# Side-chain replacements in a minibinder against a tRNA-binding domain

The binder covers a surface of strands and loops on the tRNA-binding domain of methionine–tRNA ligase from *Flavobacterium johnsoniae*. Much of this surface consists of methionine, leucine and isoleucine, with lysine and arginine adding positive charge. All structures and binding effects described here are computed predictions, not measurements.

Target sequence: DFAKMDIRIGTILEAEKMPKANKLLVLKVDTGIDVRTIVSGIAESFSPEEIIGKRVSVLANLAPRALRGVESQGMILMTTNAEGKLVFVNPDADAPNGATVN

Starting 91-residue minibinder: SEEFLKEAQKKFEKVAKKALKKLEKIVAKIKDKKERKAALQVVFLEYLKSFVKVYDKEVEKLKEEDVDSFIQIVQFVMPSFNAVFFYKKNN

Modelled complex:
């Protein structure tokens, strides 16, 4: 059976480096249906300050998992540009928070 | 451990490679833009389901010493298929 994947557009409200984990950021993300914590392995690519406010695509139907003692629920979809740099996947700039990706 | 991380990365890469092969067949075979977009969306969702399945299995085995590197690997291995998918979806 096909499990339904829930991909939603969200906004990063807060970001900070995870204590004692130089590769991880702790994000607070408004998914349109809640505000949740997502731990993302992008700290070596982005500073917290530069990503607050970014519109992102969120895989929202992951089971909560404790990572370094922080509960994480979801995953930020990323891609790379032609130079190999990590970039956020933005399907359309104008979609509101909570819009589903079909 | 370095062995765990290498093996986990290979499992994620295998999922992406399989999805890329399906994507390439769709682009080559289906020329109608609407039909192609729908088919590519199915492959993308199948890819994400397979990716999450690997993630769930590996995170259950995950040792604290590997957490940082594993979560970083997850974010870096996902992009290779996503870049191709989003480019092909619009063309």
């Amino acid at each position: 059976d096909f499990a339904k994947m829930d991909i939603r557009i969200g906004t990063i409200l807060e970001a900070e480096k995870m204590p004692k984990a130089n590769k991880l950021l702790v994000l607070k993300v408004d998914t349109g249906i809640d505000v949740r914590t997502i731990v993302s392995g992008i700290a070596e690519s982005f500073s917290p300050e530069e990503i607050i406010g970014k519109r992102v695509s969120v895989l929202a139907n992951l089971a909560p998992r404790a990572l370094r003692g922080v509960e994480s629920q979801g995953m930020i979809l990323m891609t790379t540009n032609a130079e190999g740099k990590l970039v956020f996947v933005n399907p359309d700039a104008d979609a509101p928070n909570g819009a589903t990706v079909n | 451990s370095e062995e765990f991380l290498k093996e986990a990365q290979k499992k994620f890469e295998k999922v992406a490679k399989k999805a890329l092969k399906k994507l390439e067949k769709i682009v080559a075979k289906i020329k109608d833009k609407k039909e192609r977009k729908a088919a590519l969306q199915v492959v993308f969702l199948e890819y994400l389901k397979s990716f999450v399945k690997v993630y769930d299995k590996e995170v259950e085995k995950l040792k604290e010493e590997d957490v940082d590197s594993f979560i970083q690997i997850v974010q870096f291995v996902m992009p290779s298929f996503n870049a191709v998918f989003f480019y092909k979806k619009n063309n």

The binder's second helix lies against target Met5, Ile7, Leu62, Arg65 and Met75. Its third helix reaches from target Arg68 and the Ala21–Leu24 loop, across Met75–Thr79, to Val89. Each variant is made from, and compared with, the working design, meaning the best sequence so far.

## Y55V

Predicted affinity falls with Y55V. Binder Tyr55, in helix 2, rests against target Met75, whereas valine makes no lasting contact, and binder Leu48 also loses target Met5 and Ile7. Valine is probably too short to span the gap.

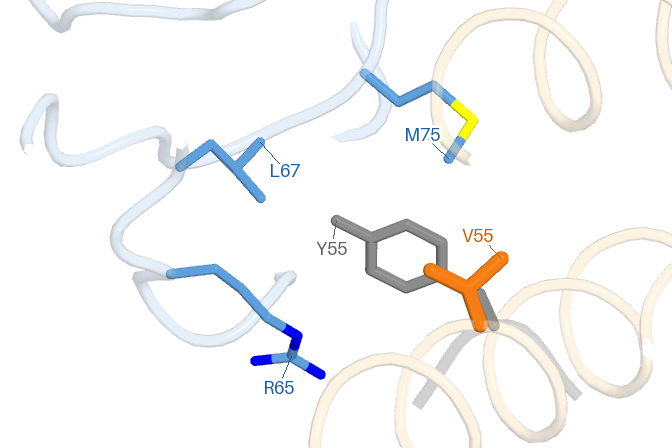
Y55V near target Arg65, Leu67 and Met75, with the old side chain gray, the new one orange and target residues blue. Each close-up shows one of several predicted models, with close polar atoms joined by dashes; the description keeps to bonds found in a majority of the models.

## K49F

K49F leaves predicted binding essentially unchanged. Lysine and phenylalanine both lie against target Met5 from helix 2, suggesting that lysine's hydrocarbon stem serves about as well as a ring here. The starting sequence remains the working design.

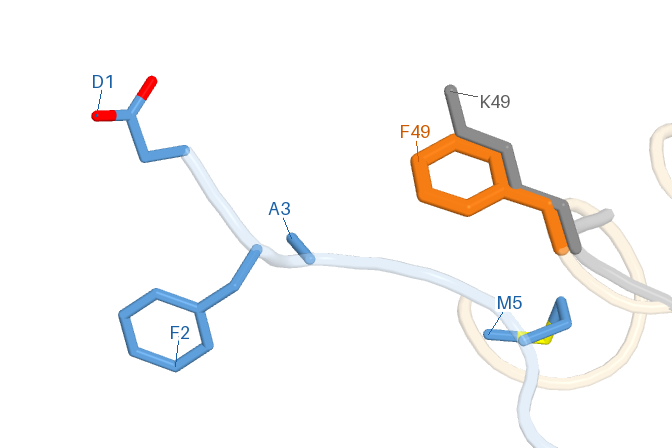
K49F beside target Phe2 and Met5.

## K49F and D56N

Paired with D56N, K49F comes out behind in the prediction. Phe49 still meets target Met5, but neutral Asn56, also in helix 2, gives up the aspartate's salt bridge to target Arg65 and only grazes that residue. Since K49F alone makes little difference, D56N is the likely cause.

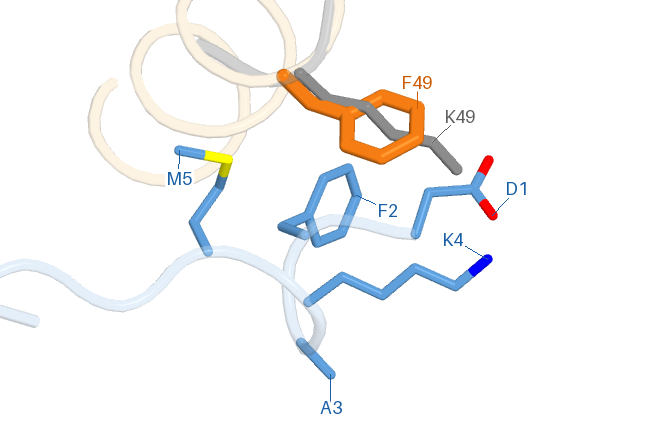
K49F with the target segment from Asp1 to Met5.

## D68K and A83D

Predicted affinity is far lower with the helix 3 replacements D68K and A83D. In the working design, Asp68 pairs with target Arg68, and the Ala83 backbone hydrogen-bonds to target Thr79. The variant cannot be placed reliably on the target, so its contacts are unknown. Lysine may be repelled by target Lys23 and Arg68, or Asp83 may be costly to bury.

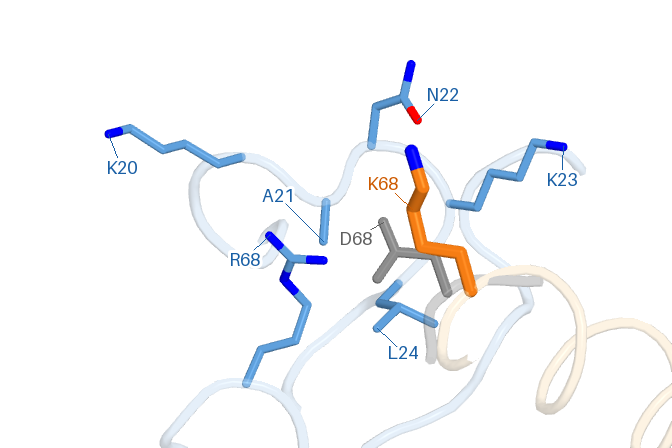
D68K near target Lys23, Leu24 and Arg68.

## D68W, S69F and N82F

The variant carrying D68W, S69F and N82F is inferior by the score. Trp68 touches target Lys23 and Leu24 but cannot form the salt bridge to Arg68. Phe69 loses serine's hydrogen bond to target Lys23, while Phe82 trades a hydrogen bond to the target Met78 backbone for contact with Leu77, Thr79 and Val89. Aromatic packing apparently fails to repay the lost polar interactions.

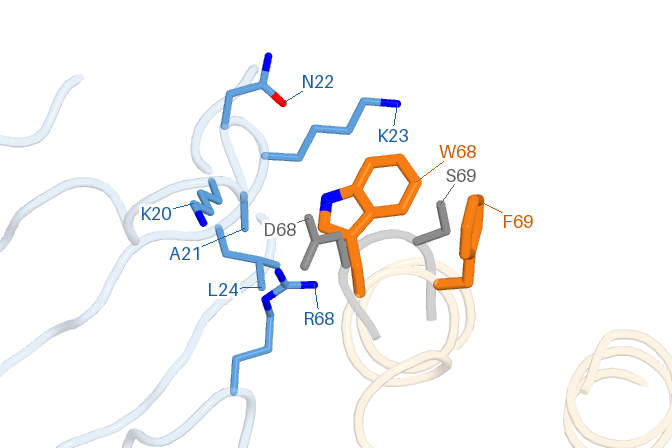
D68W and S69F near target Lys23, Leu24 and Arg68.

## M78Y

Predicted binding is reduced by M78Y in helix 3. Tyrosine touches target Met75 and Leu77 just as methionine does, so local contacts do not explain the result. The rigid ring may shift the binder, since the links from binder Asp56 to target Arg65 and from binder Ser69 to target Lys23 disappear.

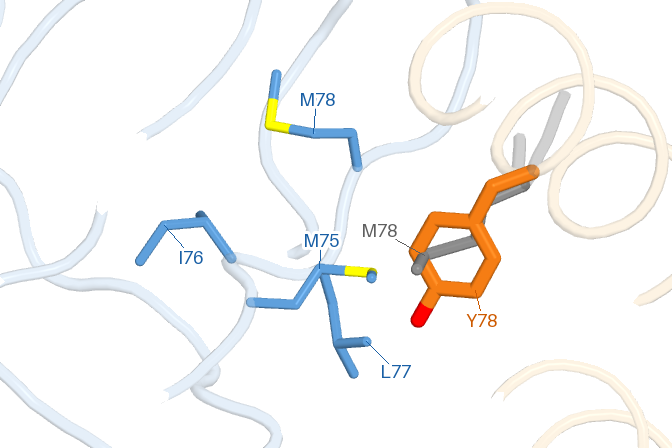
M78Y beside target Met75 and Leu77.

## Q72E, P79T and F86K

Together, Q72E, P79T and F86K come out about level in the prediction and are not kept. Along helix 3, Glu72 exchanges a hydrogen bond to target Glu44 for a salt bridge to Lys23. Binder Thr79 reaches target Leu86, while Lys86 loses phenylalanine's contact with target Val89. Gains and losses may cancel.

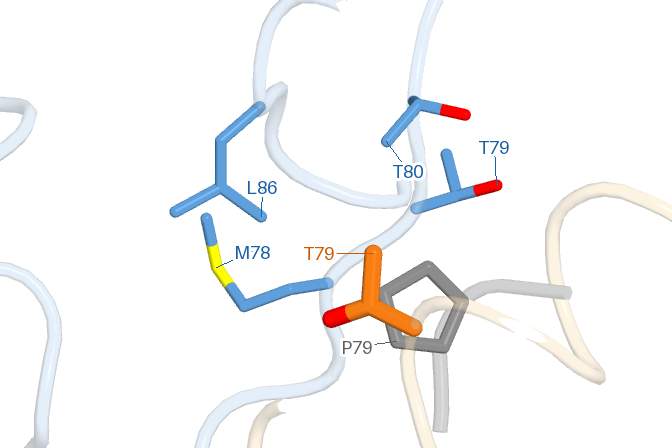
P79T near target Met78, Thr79 and Leu86.

## K49F and P79T

Predicted affinity rises with K49F and P79T, and this variant becomes the working design. Phe49 stays on target Met5. Binder Thr79 lies against target Thr79 and Leu86, giving up proline's contact with target Met78 and its backbone hydrogen bond. Elsewhere, binder Tyr55 gains target Leu62, although Asp56 loses its salt bridge.

Comparison with K49F alone points to P79T, at least when Phe49 is present. Removing a proline from helix 3 may let the helix settle more favorably.

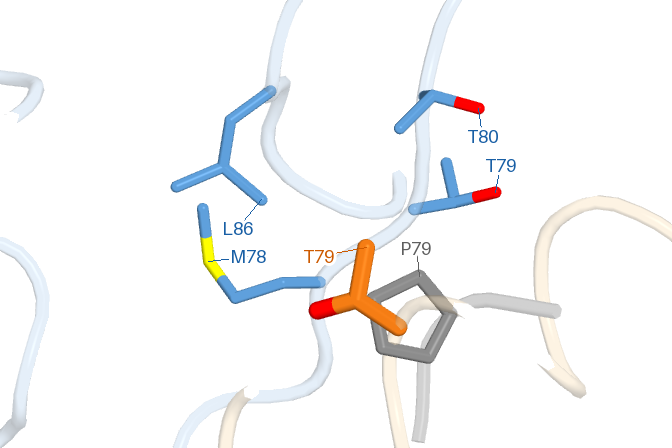
P79T with target Met78, Thr79, Thr80 and Leu86.

## Q72M and M78A

Predicted affinity holds steady with Q72M and M78A, so the pair is not adopted. Met72 keeps target Lys23 and adds Gly41, while Ala78 loses target Met75 and Leu77. Either one replacement offsets the other, or neither matters much.

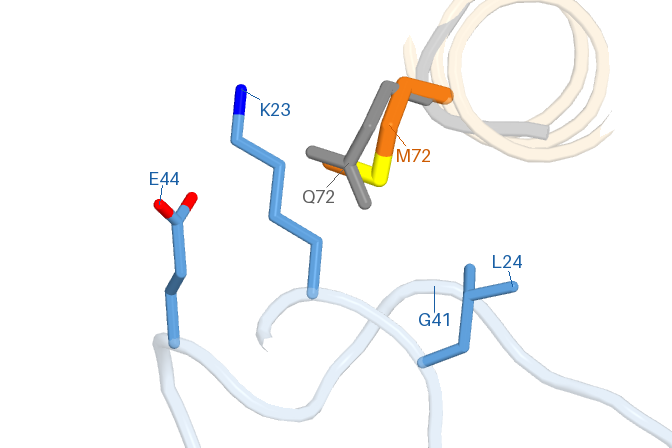
Q72M near target Lys23, Gly41 and Glu44.

## Q72A

With Q72A, predicted binding is about the same, and the working design stands. Gln72 rests on target Lys23, which alanine only brushes. The glutamine therefore seems to contribute little in this design.

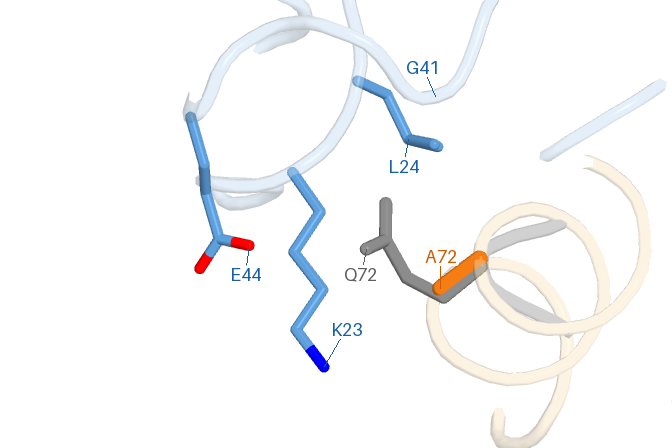
Q72A near target Lys23, Leu24 and Gly41.

## F44W

F44W comes out ahead in the prediction and is carried forward. In the working design, Phe44 of helix 2 no longer has a stable target contact. Tryptophan reaches target Ile7 and Leu77, and binder Thr79 also gains target Met78. The larger ring plausibly fills hydrophobic space that phenylalanine leaves open.

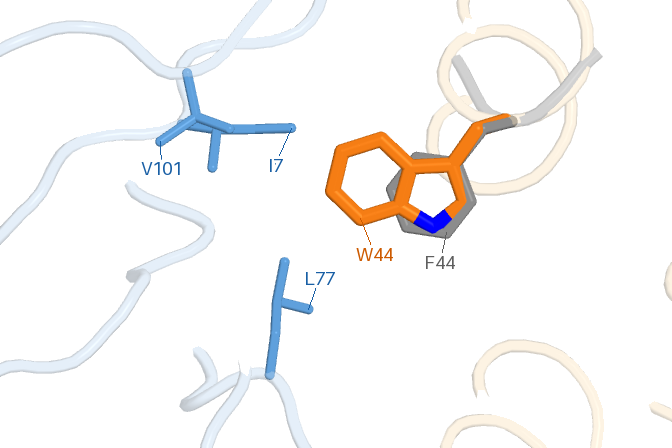
F44W with target Ile7, Leu77 and Val101.

## Q41E, D68E and Q72M

Predicted binding is improved by Q41E, D68E and Q72M, and all three enter the working design. Glu41, in helix 2, loses glutamine's contact with target Asn102. Where Asp68 pairs with target Arg68, Glu68 instead lies along target Ala21, Lys23 and Leu24 and hydrogen-bonds to the backbone of Asn22 and Lys23. Met72 adds target Gly41.

Glutamate's extra methylene may bring its carboxylate within reach of the loop's backbone amides, but no variant isolates this replacement, so the gain belongs to the set.

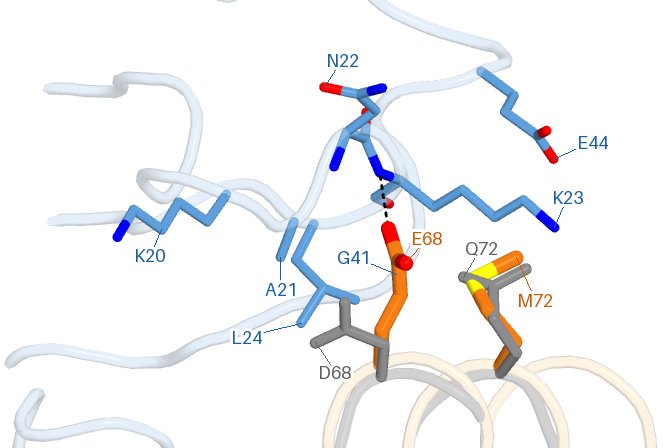
D68E and Q72M near target Asn22, Lys23, Leu24 and Gly41.

## D56N and V67E

Predicted affinity is lower after D56N and V67E. The new contacts do not explain this: Asn56 hydrogen-bonds to the target Ala63 backbone, and Glu67 forms salt bridges with target Arg65 and Arg68, where valine simply touches Arg68. Stripping water from the glutamate may cost more than these bridges return, although D56N also appears in an earlier unfavorable variant.

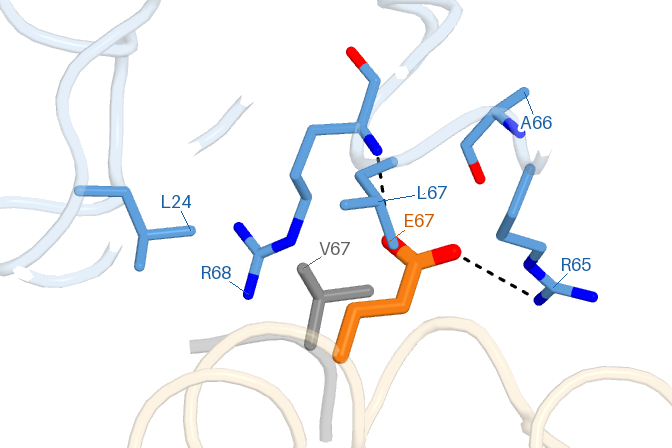
V67E near target Arg65, Leu67 and Arg68.

## F51M, E68W and T79M

The combination of F51M, E68W and T79M falls far behind in the prediction. No dependable bound arrangement emerges. The replaced residues all serve the interface: Phe51 on target Met75, Glu68 on the target Ala21–Leu24 loop, and Thr79 on target Met78, Thr79 and Leu86. The loss cannot be assigned to any one of them.

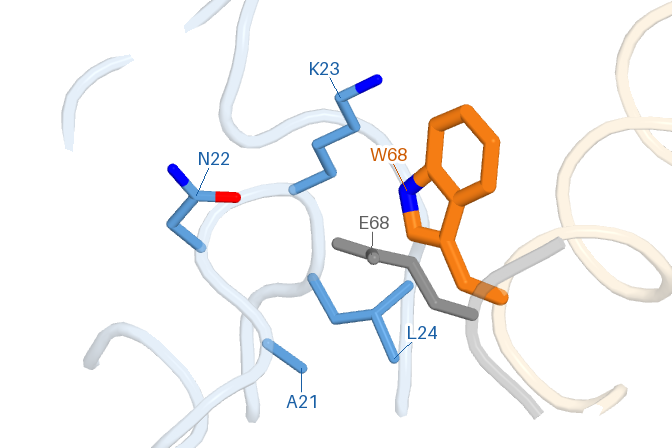
E68W beside the target loop from Ala21 to Leu24.

## A28K, E64D and S69D

A28K, E64D and S69D make no clear difference to predicted affinity and are set aside. Binder positions 28, in helix 1, and 69 have no persistent target contact before or after. Asp64 keeps both the charge of Glu64 and its contact with target Arg68.

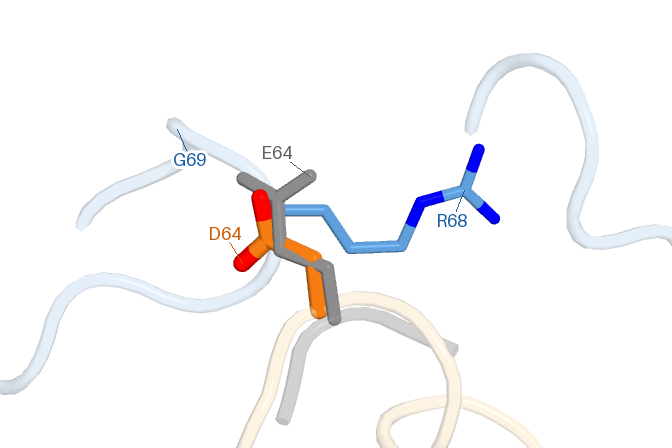
E64D near target Arg68 and Gly69.

## N82F

On its own, N82F is inferior by the score. Phenylalanine touches target Leu77 and Thr79 but cannot reproduce asparagine's hydrogen bond to the target Met78 backbone. Binder Trp44 also loses target Leu77. The ring may thus both remove a polar anchor and compete for the same surface, consistent with the earlier variant containing N82F.

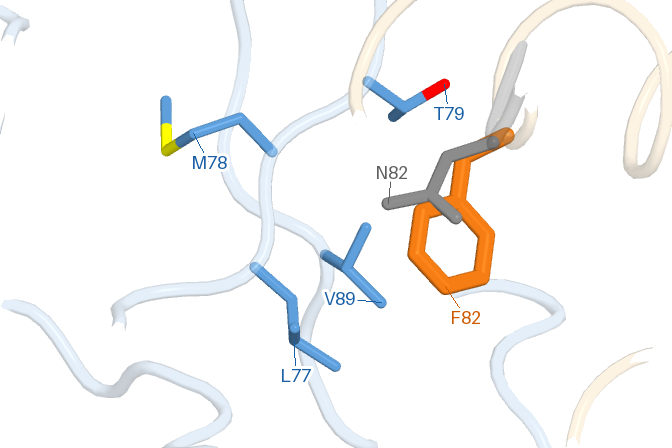
N82F near target Leu77, Met78, Thr79 and Val89.

## The design with Q41E, F44W, K49F, D68E, Q72M and P79T

The best design overall carries these six replacements. Its predicted affinity is far higher than that of the starting sequence, and its interface is modelled with confidence.

Final sequence: SEEFLKEAQKKFEKVAKKALKKLEKIVAKIKDKKERKAALEVVWLEYLFSFVKVYDKEVEKLKEEDVESFIMIVQFVMTSFNAVFFYKKNN

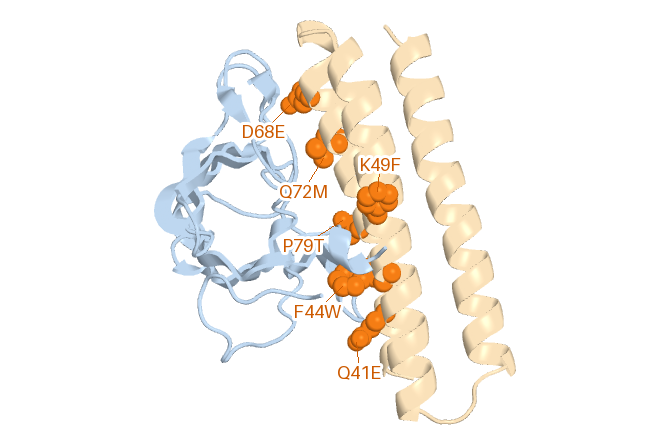
The final complex, with the target pale blue, the binder pale orange and side chains that differ from the start as orange spheres.

On helix 2, the predictions favor large hydrophobic side chains: tryptophan at binder position 44 against target Ile7 and Leu77, and tyrosine rather than valine at 55 against target Leu62 and Met75. Binder Leu48, Phe49, Phe51 and Val52 complete this face. On helix 3, they favor asparagine at 82 for its bond to the target backbone, and threonine over proline at 79 alongside Phe49. Glutamate at 68, against the target Ala21–Leu24 loop, is favored as part of a set with Glu41 and Met72. Position 72 otherwise appears tolerant, as do 28, 64 and 69 toward the charged replacements tried.

The predictions argue against tyrosine at binder position 78 and phenylalanine at 82. Less certainly, because they occur only in combinations, they also disfavor lysine or tryptophan at 68, asparagine at 56, glutamate at 67 and aspartate at 83. Overall, they favor a binder that reaches the target's uncovered hydrophobic surface while keeping polar side chains at 68 and 82 to meet its exposed backbone.